The target is an addiction module antidote protein of the HigA family, from Desulfarculaceae.

Target sequence, possibly a single domain: MYQKETPHPMHPGHVLLDQYLLPQQETISRLARRMKVPQGMLQRVVNGESPLCRALAHKLAQHYDQPVDYWLRLQVRYDQ

Starting antibody Fv, with heavy (HC) and light (LC) chains each numbered sequentially: VH: EVKLQQSGAELVMPGASVKMSCKASGYTFKFSGMHWVKQRPGQGLEWIGAIYLARGTLSYNQKFKGKATLTVDESSSTAYMQLSSLTSEDSAVYYCARYRLNLDYWGQGTTLTVSS VL: DIVMTQSQKFMSTSVGDRVSVTCKASQNIDGDLAWYQQKPGQSPKALIYSADNRDSGVPDRFTGSGSGTDFTLTISNVQSEDLAKYFCQQYHNRVLTFGGGTKLEIK

In silico complex, binder last:
Amino acid sequence: MYQKETPHPMHPGHVLLDQYLLPQQETISRLARRMKVPQGMLQRVVNGESPLCRALAHKLAQHYDQPVDYWLRLQVRYDQ
Amino acid sequence: EVKLQQSGAELVMPGASVKMSCKASGYTFKFSGMHWVKQRPGQGLEWIGAIYLARGTLSYNQKFKGKATLTVDESSSTAYMQLSSLTSEDSAVYYCARYRLNLDYWGQGTTLTVSS
Amino acid sequence: DIVMTQSQKFMSTSVGDRVSVTCKASQNIDGDLAWYQQKPGQSPKALIYSADNRDSGVPDRFTGSGSGTDFTLTISNVQSEDLAKYFCQQYHNRVLTFGGGTKLEIK
């Protein structure tokens, strides 16, 4: 019980929750509406149950005014 | 495992103040909201307010402004609630609860009795 | 504030039954609704978030549904340990509000 495993990278959806939704007290339903994406898709990504696909990465980058590469790299790191 | 450990029961006189604590463990304290909820005997749940460490944001139920003061000590992962000018209406169980997608982990509650 | 109304304060059922607990919001809250279970003498326990997503460890006989203003928690195959008070709660804005609760009694 006594050797720690190397931490696995966070799922991009958990990064979205921790660093964007919670600090701004934004709800998943409101974000989905603003980005014009299906709420269920966004919910599954935030839950870490589905990958953050390229289409969603574009929507997030546009919404948060950041490079789309940011979100894509998070997904790549998680998949490794 | 996520755990919220609240301070023990309080018996106080009317007009006094009390400060209760909620120590968090098992998660990154900074990335969650900490909420406080009041429950009088046989009654429902009443939201008091919340503190979010990432941006230092405080939100209060208007009913509890001036009654409750929420603070945190990030170094000890402990949230505090001070209740002032106590009356018998403040006798209740007070819960802290972590917010991520809902209030997913709750403390065991702190019972406050204001004797009169 | 957004008022959450649980019109039935008490419900009685038998083991194996299906029951539905309803909750109505005073305005549209999209799917920003959670359900909690509080057994006698215990802290509330999270059951549902985002109207229809189960929290970790919650049995699949608990199902949330609804959007907008009308929401339902359905408990299928009710078990004796489901004796509890059930609360809905909205988080659509920064002022959270709870419904008054529905006490489920098991015969």
């Amino acid at each position: 019980m006594y050797q720690k495993e190397t931490p696995h990278p966070m799922h991009p959806g958990h990064v979205l929750l921790d660093q964007y939704l919670l600090p701004q007290q934004e709800t998943i339903s409101r974000l989905a509406r603003r980005m014009k994406v299906p709420q269920g898709m966004l919910q599954r990504v935030v839950n870490g149950e589905s990958p953050l696909c390229r289409a969603l990465a574009h929507k997030l980058a546009q919404h948060y005014d950041q490079p789309v590469d940011y979100w894509l790299r998070l997904q790549v790191r998680y998949d490794q | 495992e996520v755990k919220l450990q609240q301070s023990g029961a309080e018996l106080v006189m009317p007009g006094a103040s009390v400060k209760m604590s909620c120590k968090a463990s098992g998660y990154t304290f900074k990335f969650s909201g900490m909420h406080w909820v009041k429950q009088r005997p046989g009654q429902g749940l009443e939201w008091i307010g919340a503190i979010y460490l990432a941006r230092g944001t405080l939100s209060y139920n208007q009913k509890f402004k001036g009654k409750a003061t929420l603070t945190v000590d990030e170094s000890s992962s402990t949230a505090y609630m001070q209740l002032s000018s106590l009356t018998s209406e403040d006798s209740a169980v007070y819960y802290c609860a972590r917010y991520r997608l809902n209030l997913d982990y709750w403390g065991q509650g702190t019972t406050l009795t204001v004797s009169s | 504030d957004i008022v959450m109304t649980q019109s039935q304060k008490f419900m009685s059922t038998s083991v194996g039954d299906r029951v539905s607990v309803t909750c109505k919001a005073s305005q549209n809250i999209d799917g920003d609704l959670a359900w909690y279970q509080q057994k006698p003498g215990q802290s509330p326990k999270a059951l549902i978030y985002s109207a229809d997503n189960r929290d970790s460890g919650v049995p699949d006989r608990f199902t949330g549904s609804g959007s907008g203003t009308d929401f339902t928690l359905t408990i299928s195959n009710v078990q004796s340990e489901d004796l509890a008070k059930y609360f809905c709660q909205q988080y659509h804005n920064r002022v959270l509000t709870f419904g008054g609760g529905t006490k489920l009694e098991i015969k």

All structures and binding effects here are computed from modelled interfaces, and none is measured.

Trial 1. What comes of tyrosine in place of LC Gly31 (CDR-L1) and lysine in place of LC Arg94 (CDR-L3)?

Prediction: The pair outperforms the start in silico and becomes the working design. Tyrosine packs against target Gln39 and makes a backbone hydrogen bond to target Ser29, both of which glycine only grazes. Lysine still rests on target Gln25 but gives up arginine's hydrogen bonds. This trial alone cannot apportion the gain.

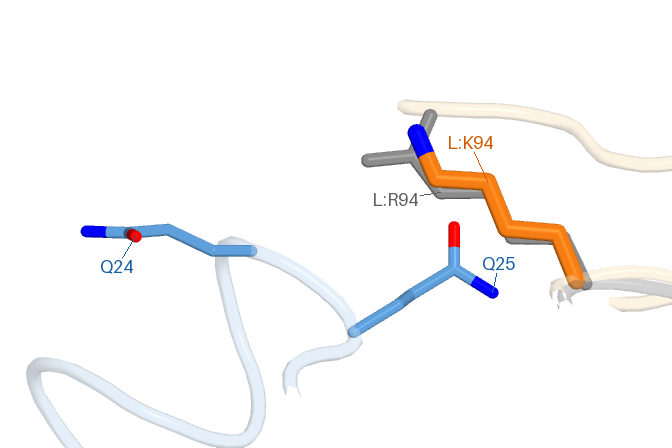
Lysine in place of LC Arg94, with the old side chain gray, the new one orange, and target Gln24 and Gln25 blue. Each close-up shows one of several predicted models, with close polar atoms joined by dashes; the text goes by what most predictions agree on, which may be fewer bonds.

Trial 2. How does valine in place of HC Leu101 (CDR-H3) fare?

Prediction: It is predicted to bind far more weakly, so leucine stays. Leucine lies against target Leu17, whereas the variant has no reliable pose. The shorter, beta-branched valine may be unable to reach that hydrophobic partner.

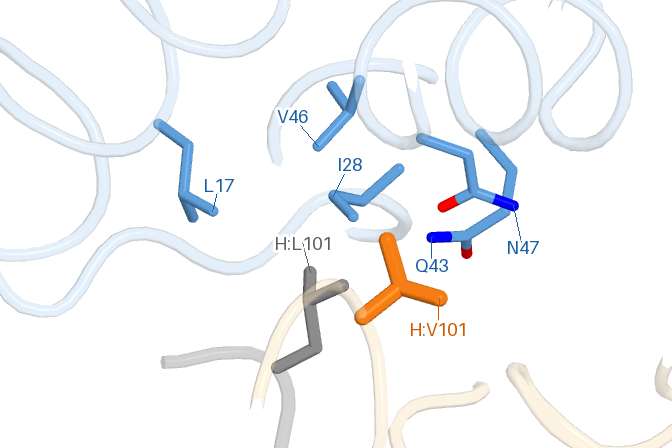
Valine in place of HC Leu101, with target Leu17, Ile28 and Val46.

Trial 3. What about arginine in place of HC Tyr99 (CDR-H3) and valine in place of LC Tyr49 (framework)?

Prediction: Predicted binding is reduced, and both swaps are dropped. HC Tyr99 packs against target Leu22, while LC Tyr49 both touches and hydrogen-bonds to target Asn47. Neither replacement holds a steady contact, so either could contribute to the loss.

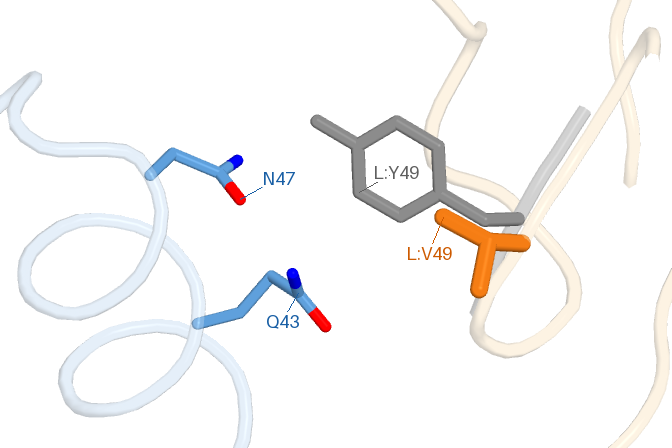
Valine in place of LC Tyr49, with target Gln43 and Asn47.

Trial 4. What follows from asparagine in place of HC Phe31 (CDR-H1), LC Asp52 (CDR-L2) and LC Leu96 (CDR-L3), plus arginine in place of HC Ala54 (CDR-H2)?

Prediction: The set is predicted to be advantageous, and all four swaps enter the working design. Like their predecessors, HC Asn31 sits against target Asp18 and HC Arg54 against target Pro23. Neither LC position engages the target steadily before or after. The contacts do not explain the gain.

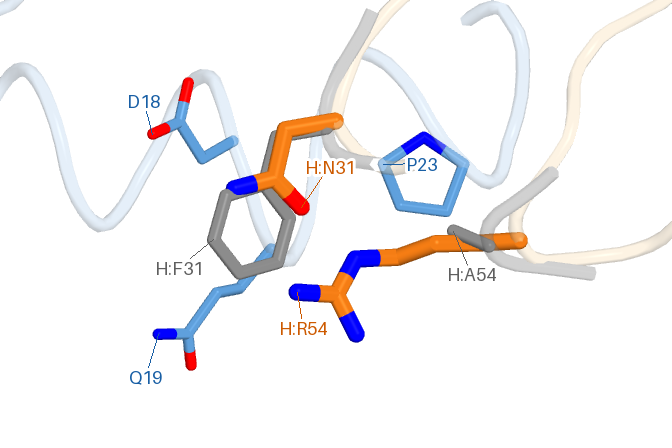
Arginine in place of HC Ala54 and asparagine in place of HC Phe31, with target Asp18, Gln19 and Pro23.

Trial 5. What happens with glycine in place of LC Tyr31 and arginine in place of LC Lys94, the starting residues?

Prediction: A large predicted loss results, and neither is kept. Arginine regains a hydrogen bond to target Gln25. Glycine keeps the backbone bond to target Ser29 but loses the packing on target Gln39, and contacts from LC Asp30, Tyr49 and Asn53 also lapse.

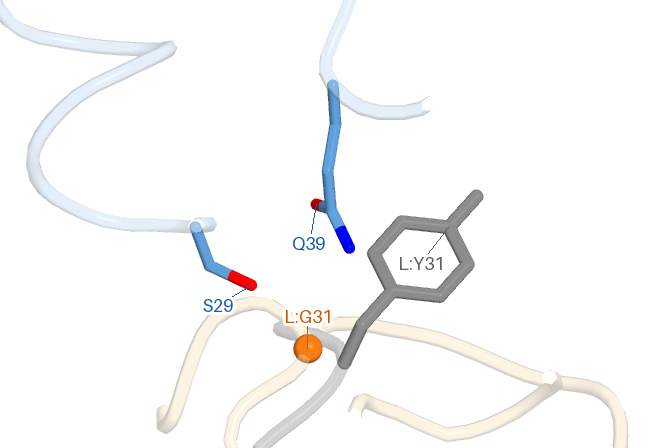
Glycine in place of LC Tyr31, with target Ser29 and Gln39.

Trial 6. And glycine in place of LC Tyr31 by itself?

Prediction: This variant also underperforms badly in silico, so tyrosine remains. Packing on target Gln39 disappears again, and target Asn47 loses its packing with LC Tyr49 and its hydrogen bond with LC Asn53. Glycine alone is enough for the loss, perhaps through the missing side chain or a more flexible loop.

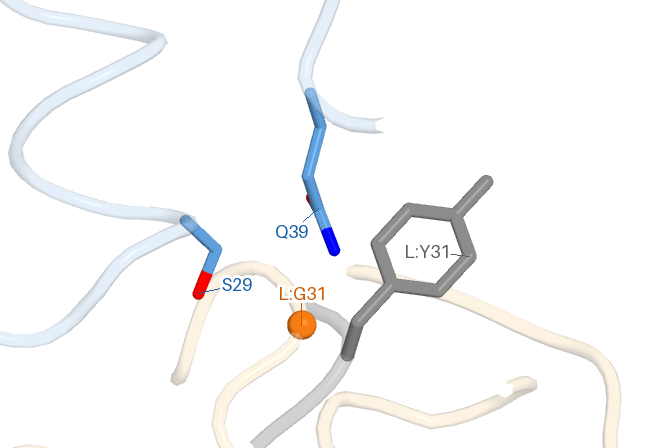
The lone swap of glycine in place of LC Tyr31, with target Ser29 and Gln39.

Trial 7. What is the effect of leucine in place of HC Arg54, lysine in place of neighbouring HC Arg55, and asparagine in place of both HC Tyr99 and LC Asp32 (CDR-L1)?

Prediction: The variant is predicted to bind more weakly and is set aside. Both CDR-H2 replacements still meet target Pro23, but HC Asn99 hardly reaches target Leu22. LC Asn32 keeps aspartate's hydrogen bond to target Ser29 and loses the one to target Thr27. The lost ring and thinner polar network are both plausible causes.

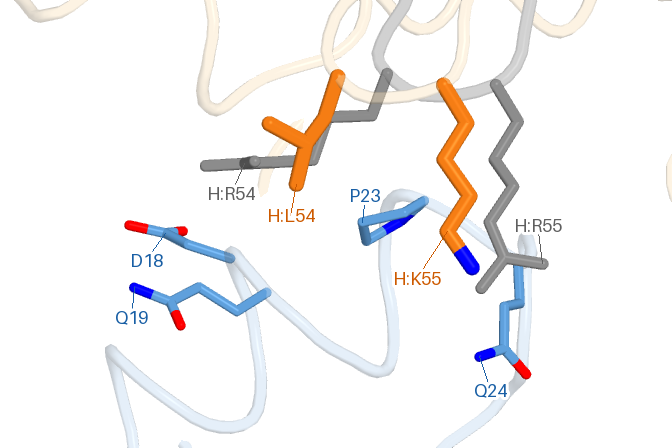
Leucine in place of HC Arg54 and lysine in place of HC Arg55, with target Asp18, Gln19, Pro23 and Gln24.

Trial 8. What does phenylalanine in place of HC Tyr99 do?

Prediction: Predicted binding is improved, and the swap joins the working design. Either ring packs against target Leu22, but shedding the hydroxyl may suit that nonpolar side chain better. Elsewhere, HC Arg55 gains packing on target Gln24, and LC Lys94 a backbone hydrogen bond to target Gln25.

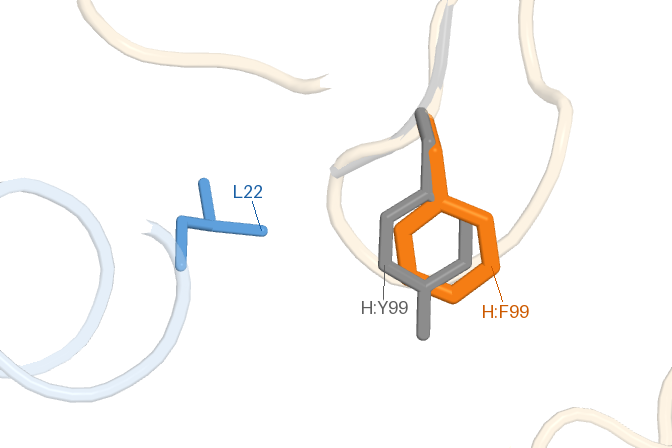
Phenylalanine in place of HC Tyr99, with target Leu22.

Trial 9. How about tryptophan in place of HC Ser32 (CDR-H1)?

Prediction: The swap is predicted to be very damaging, and serine is retained. Tryptophan presses against target Leu22, which serine only skims, but HC Asn31 loses its packing on target Asp18. The bulky indole may make its own contact by displacing its neighbour.

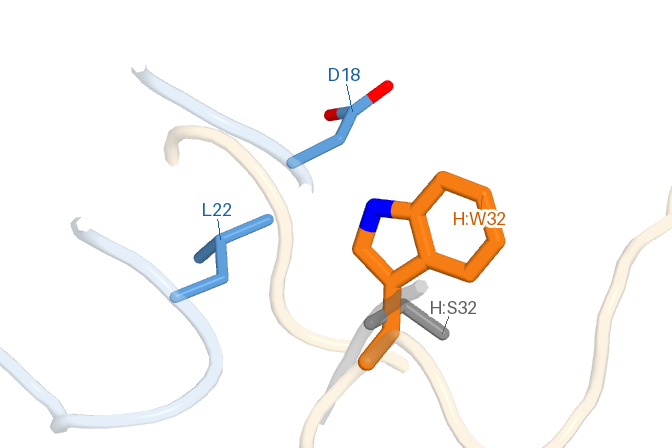
Tryptophan in place of HC Ser32, with target Asp18 and Leu22.

Trial 10. What results from aspartate in place of HC Ser59 (CDR-H2), leucine in place of HC Phe99, tryptophan in place of LC Tyr49 and glycine in place of LC Ser50 (CDR-L2)?

Prediction: Predicted binding is sharply reduced, and the working design stands. HC Asp59 gains a hydrogen bond to target Gln25, HC Leu99 still meets target Leu22, and LC Gly50 bonds to target Gln43 through its backbone. LC Trp49 spreads over target Ile28, Gln43 and Asn47. However, target Asn47 loses its hydrogen bonds to LC positions 49 and 53, and HC Tyr52 leaves target Leu22. These losses may outweigh the additions, though no single swap can be blamed.

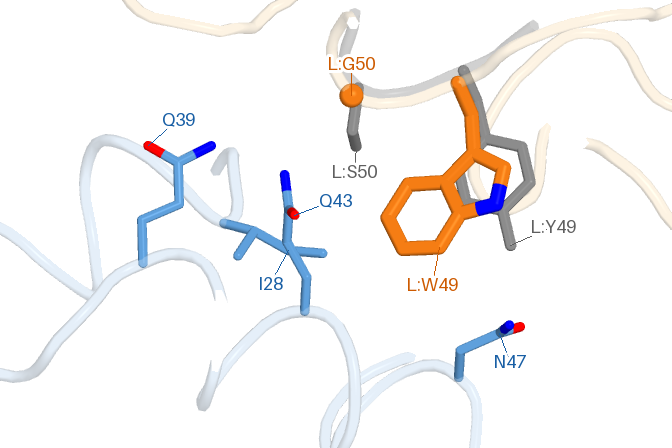
Tryptophan in place of LC Tyr49 and glycine in place of LC Ser50, with target Ile28, Gln39, Gln43 and Asn47.

Trial 11. How do glycine in place of HC Arg55 and arginine in place of LC Lys94 fare together?

Prediction: Predicted binding is essentially unchanged, and neither is adopted. Glycine gives up most of the contact with target Pro23 and Gln24. New hydrogen bonds, from LC Arg94 to the backbone of target Gln24 and from HC Thr57 to target Gln25, may compensate, or the lost packing may matter little.

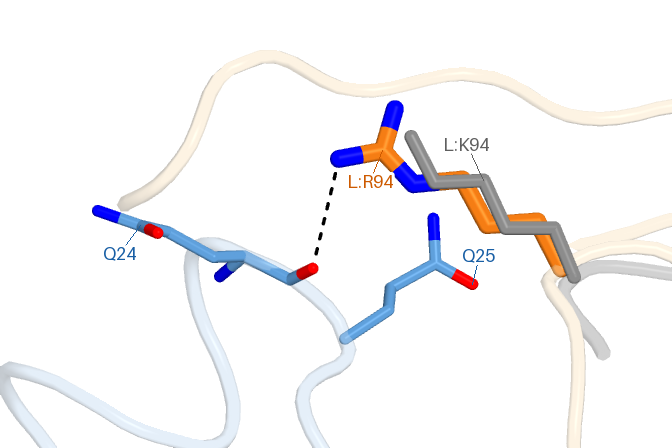
Arginine in place of LC Lys94, with target Gln24 and Gln25.

Trial 12. What about lysine in place of HC Arg55 alone?

Prediction: It is predicted to be tolerated, with no clear gain, so arginine stays. Lysine preserves the positive charge and the packing on target Pro23 but lets go of target Gln24, a contact that appears dispensable. HC Asn31 adds a hydrogen bond to target Asp18.

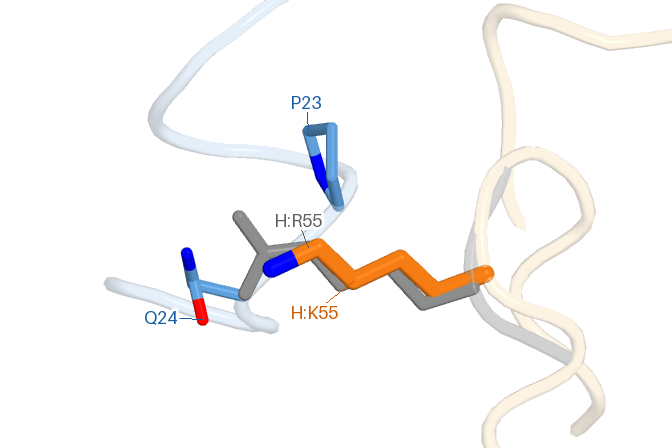
Lysine in place of HC Arg55, with target Pro23 and Gln24.

Trial 13. What comes of histidine in place of HC Arg54?

Prediction: It performs about equally in silico and is not carried forward. Histidine still lies on target Pro23 but lacks the hydrogen bond that arginine now makes to the backbone of target Asp18. Other contacts also slip, including that of HC Phe99 with target Leu22, so the contacts leave the even result unexplained.

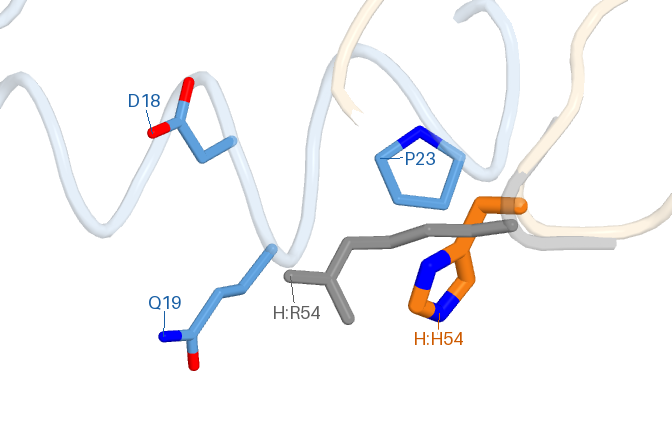
Histidine in place of HC Arg54, with target Asp18, Gln19 and Pro23.

Trial 14. What happens with glycine in place of HC Arg55 and serine in place of LC Tyr31?

Prediction: Predicted binding holds roughly level, and the working design is kept. HC Gly55 only brushes target Pro23, as LC Ser31 does target Ser29 and Gln39. Meanwhile LC Tyr49 gains packing on target Gln43, and LC Tyr91 on target Thr27. The ring at LC position 31 is dispensable in this pairing, which suggests that the earlier losses reflect something particular to glycine, such as flexibility.

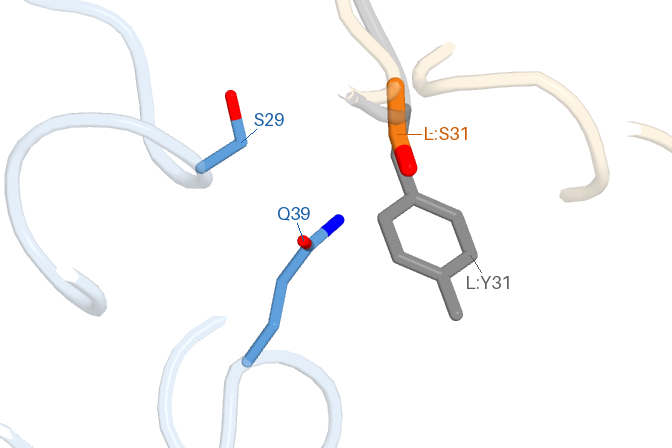
Serine in place of LC Tyr31, with target Ser29 and Gln39.

Trial 15. What follows from phenylalanine in place of HC Asn31, glycine in place of LC Tyr31 and, in CDR-L3, phenylalanine in place of LC Tyr91 and aspartate in place of LC His92?

Prediction: The combination is predicted to bind much more weakly and is discarded. LC Asp92 adds a salt bridge to target Arg30, and both phenylalanines make much the same contacts as their predecessors. LC Gly31 is left with only a glancing touch on target Ser29 and Gln39. Given trial 6, glycine is the likeliest cause, though the other swaps may contribute.

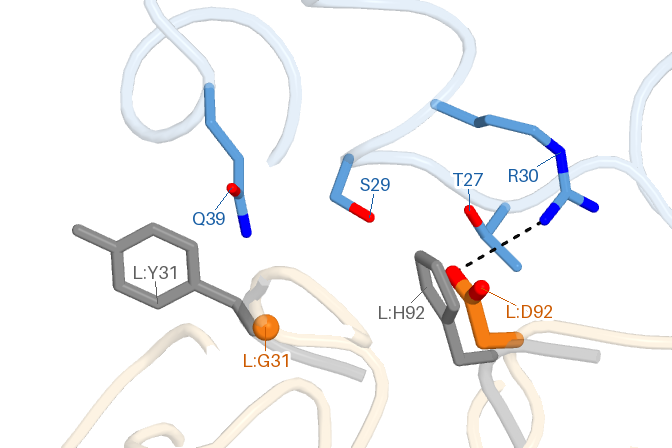
Aspartate in place of LC His92 and glycine in place of LC Tyr31, with target Thr27, Ser29, Arg30 and Gln39.

Trial 16. What is the effect of glycine in place of HC Ser32, phenylalanine in place of HC Tyr52 (CDR-H2), serine in place of LC Asp32 and aspartate in place of LC Ser50?

Prediction: The predicted loss is large, and none is kept. In the working design, HC Tyr52 packs against target Leu22 and Gln25, LC Asp32 hydrogen-bonds to target Thr27 and Ser29, and LC Ser50 to target Gln43. Disturbing those polar pairings may be costly, but the variant's pose is too uncertain to tell.

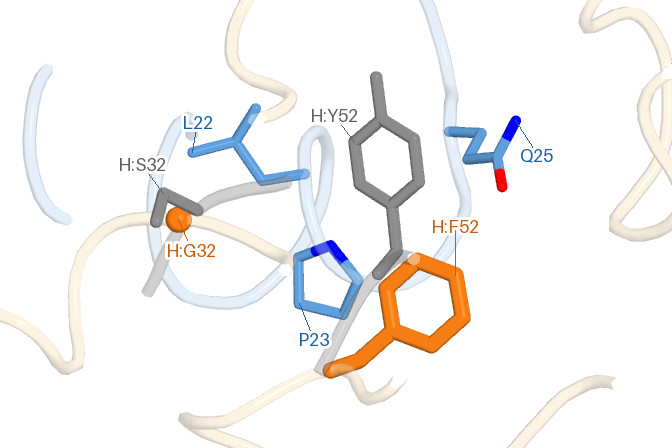
Phenylalanine in place of HC Tyr52 and glycine in place of HC Ser32, with target Leu22, Pro23 and Gln25.

Trial 17. How about isoleucine in place of HC Gly26 (CDR-H1), tyrosine in place of HC Arg100 (CDR-H3), leucine in place of LC Tyr49 and arginine in place of LC Ser50?

Prediction: The set underperforms by a wide margin in silico and is dropped. No dependable pose emerges, so any cause is inferred. Tyrosine cannot reproduce the salt bridge from HC Arg100 to target Asp18, leucine has no hydroxyl to offer target Asn47, and arginine may crowd target Gln43.

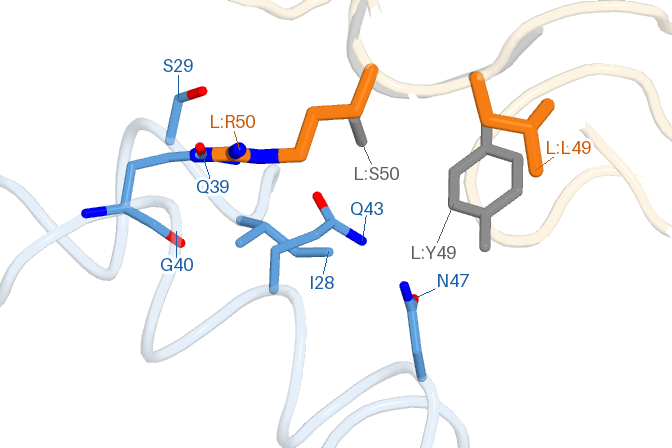
Arginine in place of LC Ser50 and leucine in place of LC Tyr49, laid onto the working design's pose, with target Ile28, Gln39, Gln43 and Asn47.

The best design overall comes from trial 8 and is predicted to bind far more tightly than the start. It carries HC Asn31, Arg54 and Phe99, with LC Tyr31, Asn52, Lys94 and Asn96.

Its sequence: VH: EVKLQQSGAELVMPGASVKMSCKASGYTFKNSGMHWVKQRPGQGLEWIGAIYLRRGTLSYNQKFKGKATLTVDESSSTAYMQLSSLTSEDSAVYYCARFRLNLDYWGQGTTLTVSS VL: DIVMTQSQKFMSTSVGDRVSVTCKASQNIDYDLAWYQQKPGQSPKALIYSANNRDSGVPDRFTGSGSGTDFTLTISNVQSEDLAKYFCQQYHNKVNTFGGGTKLEIK

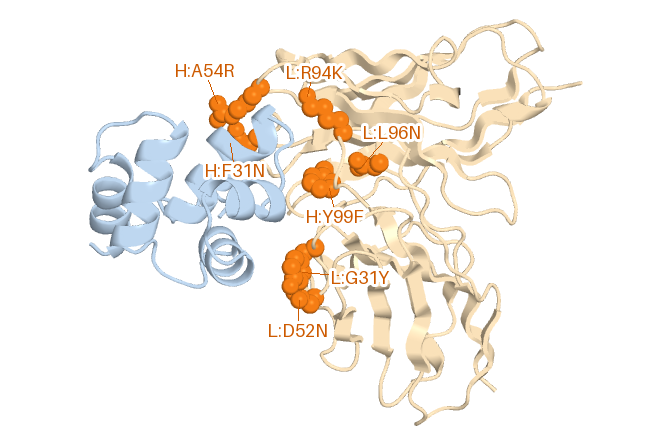
The whole final complex, with the target pale blue, the binder pale orange and side chains that differ from the start as orange spheres.

What does this target want from a binder?

On the heavy chain, the predictions favor nonpolar packing beside a charge pair: HC Leu101 on target Leu17, HC Phe99 and Tyr52 on target Leu22, and HC Arg100 opposite target Asp18. Single swaps support leucine over valine at HC position 101 and phenylalanine over tyrosine at HC position 99. HC positions 54 and 55, over target Pro23, are more forgiving.

On the light chain, they favor hydrogen-bonding and acidic side chains: LC Asp32 for target Thr27 and Ser29, LC Ser50 for target Gln43, LC Tyr49 and Asn53 for target Asn47, and LC Asp30 for target Arg33. That advice rests on modelled contacts and grouped swaps. LC position 31 suits tyrosine, with serine tolerated in one pairing.

The predictions argue most clearly against glycine at LC position 31, tryptophan at HC position 32 and valine at HC position 101. They also favor preserving the existing polar network over trading it for extra packing.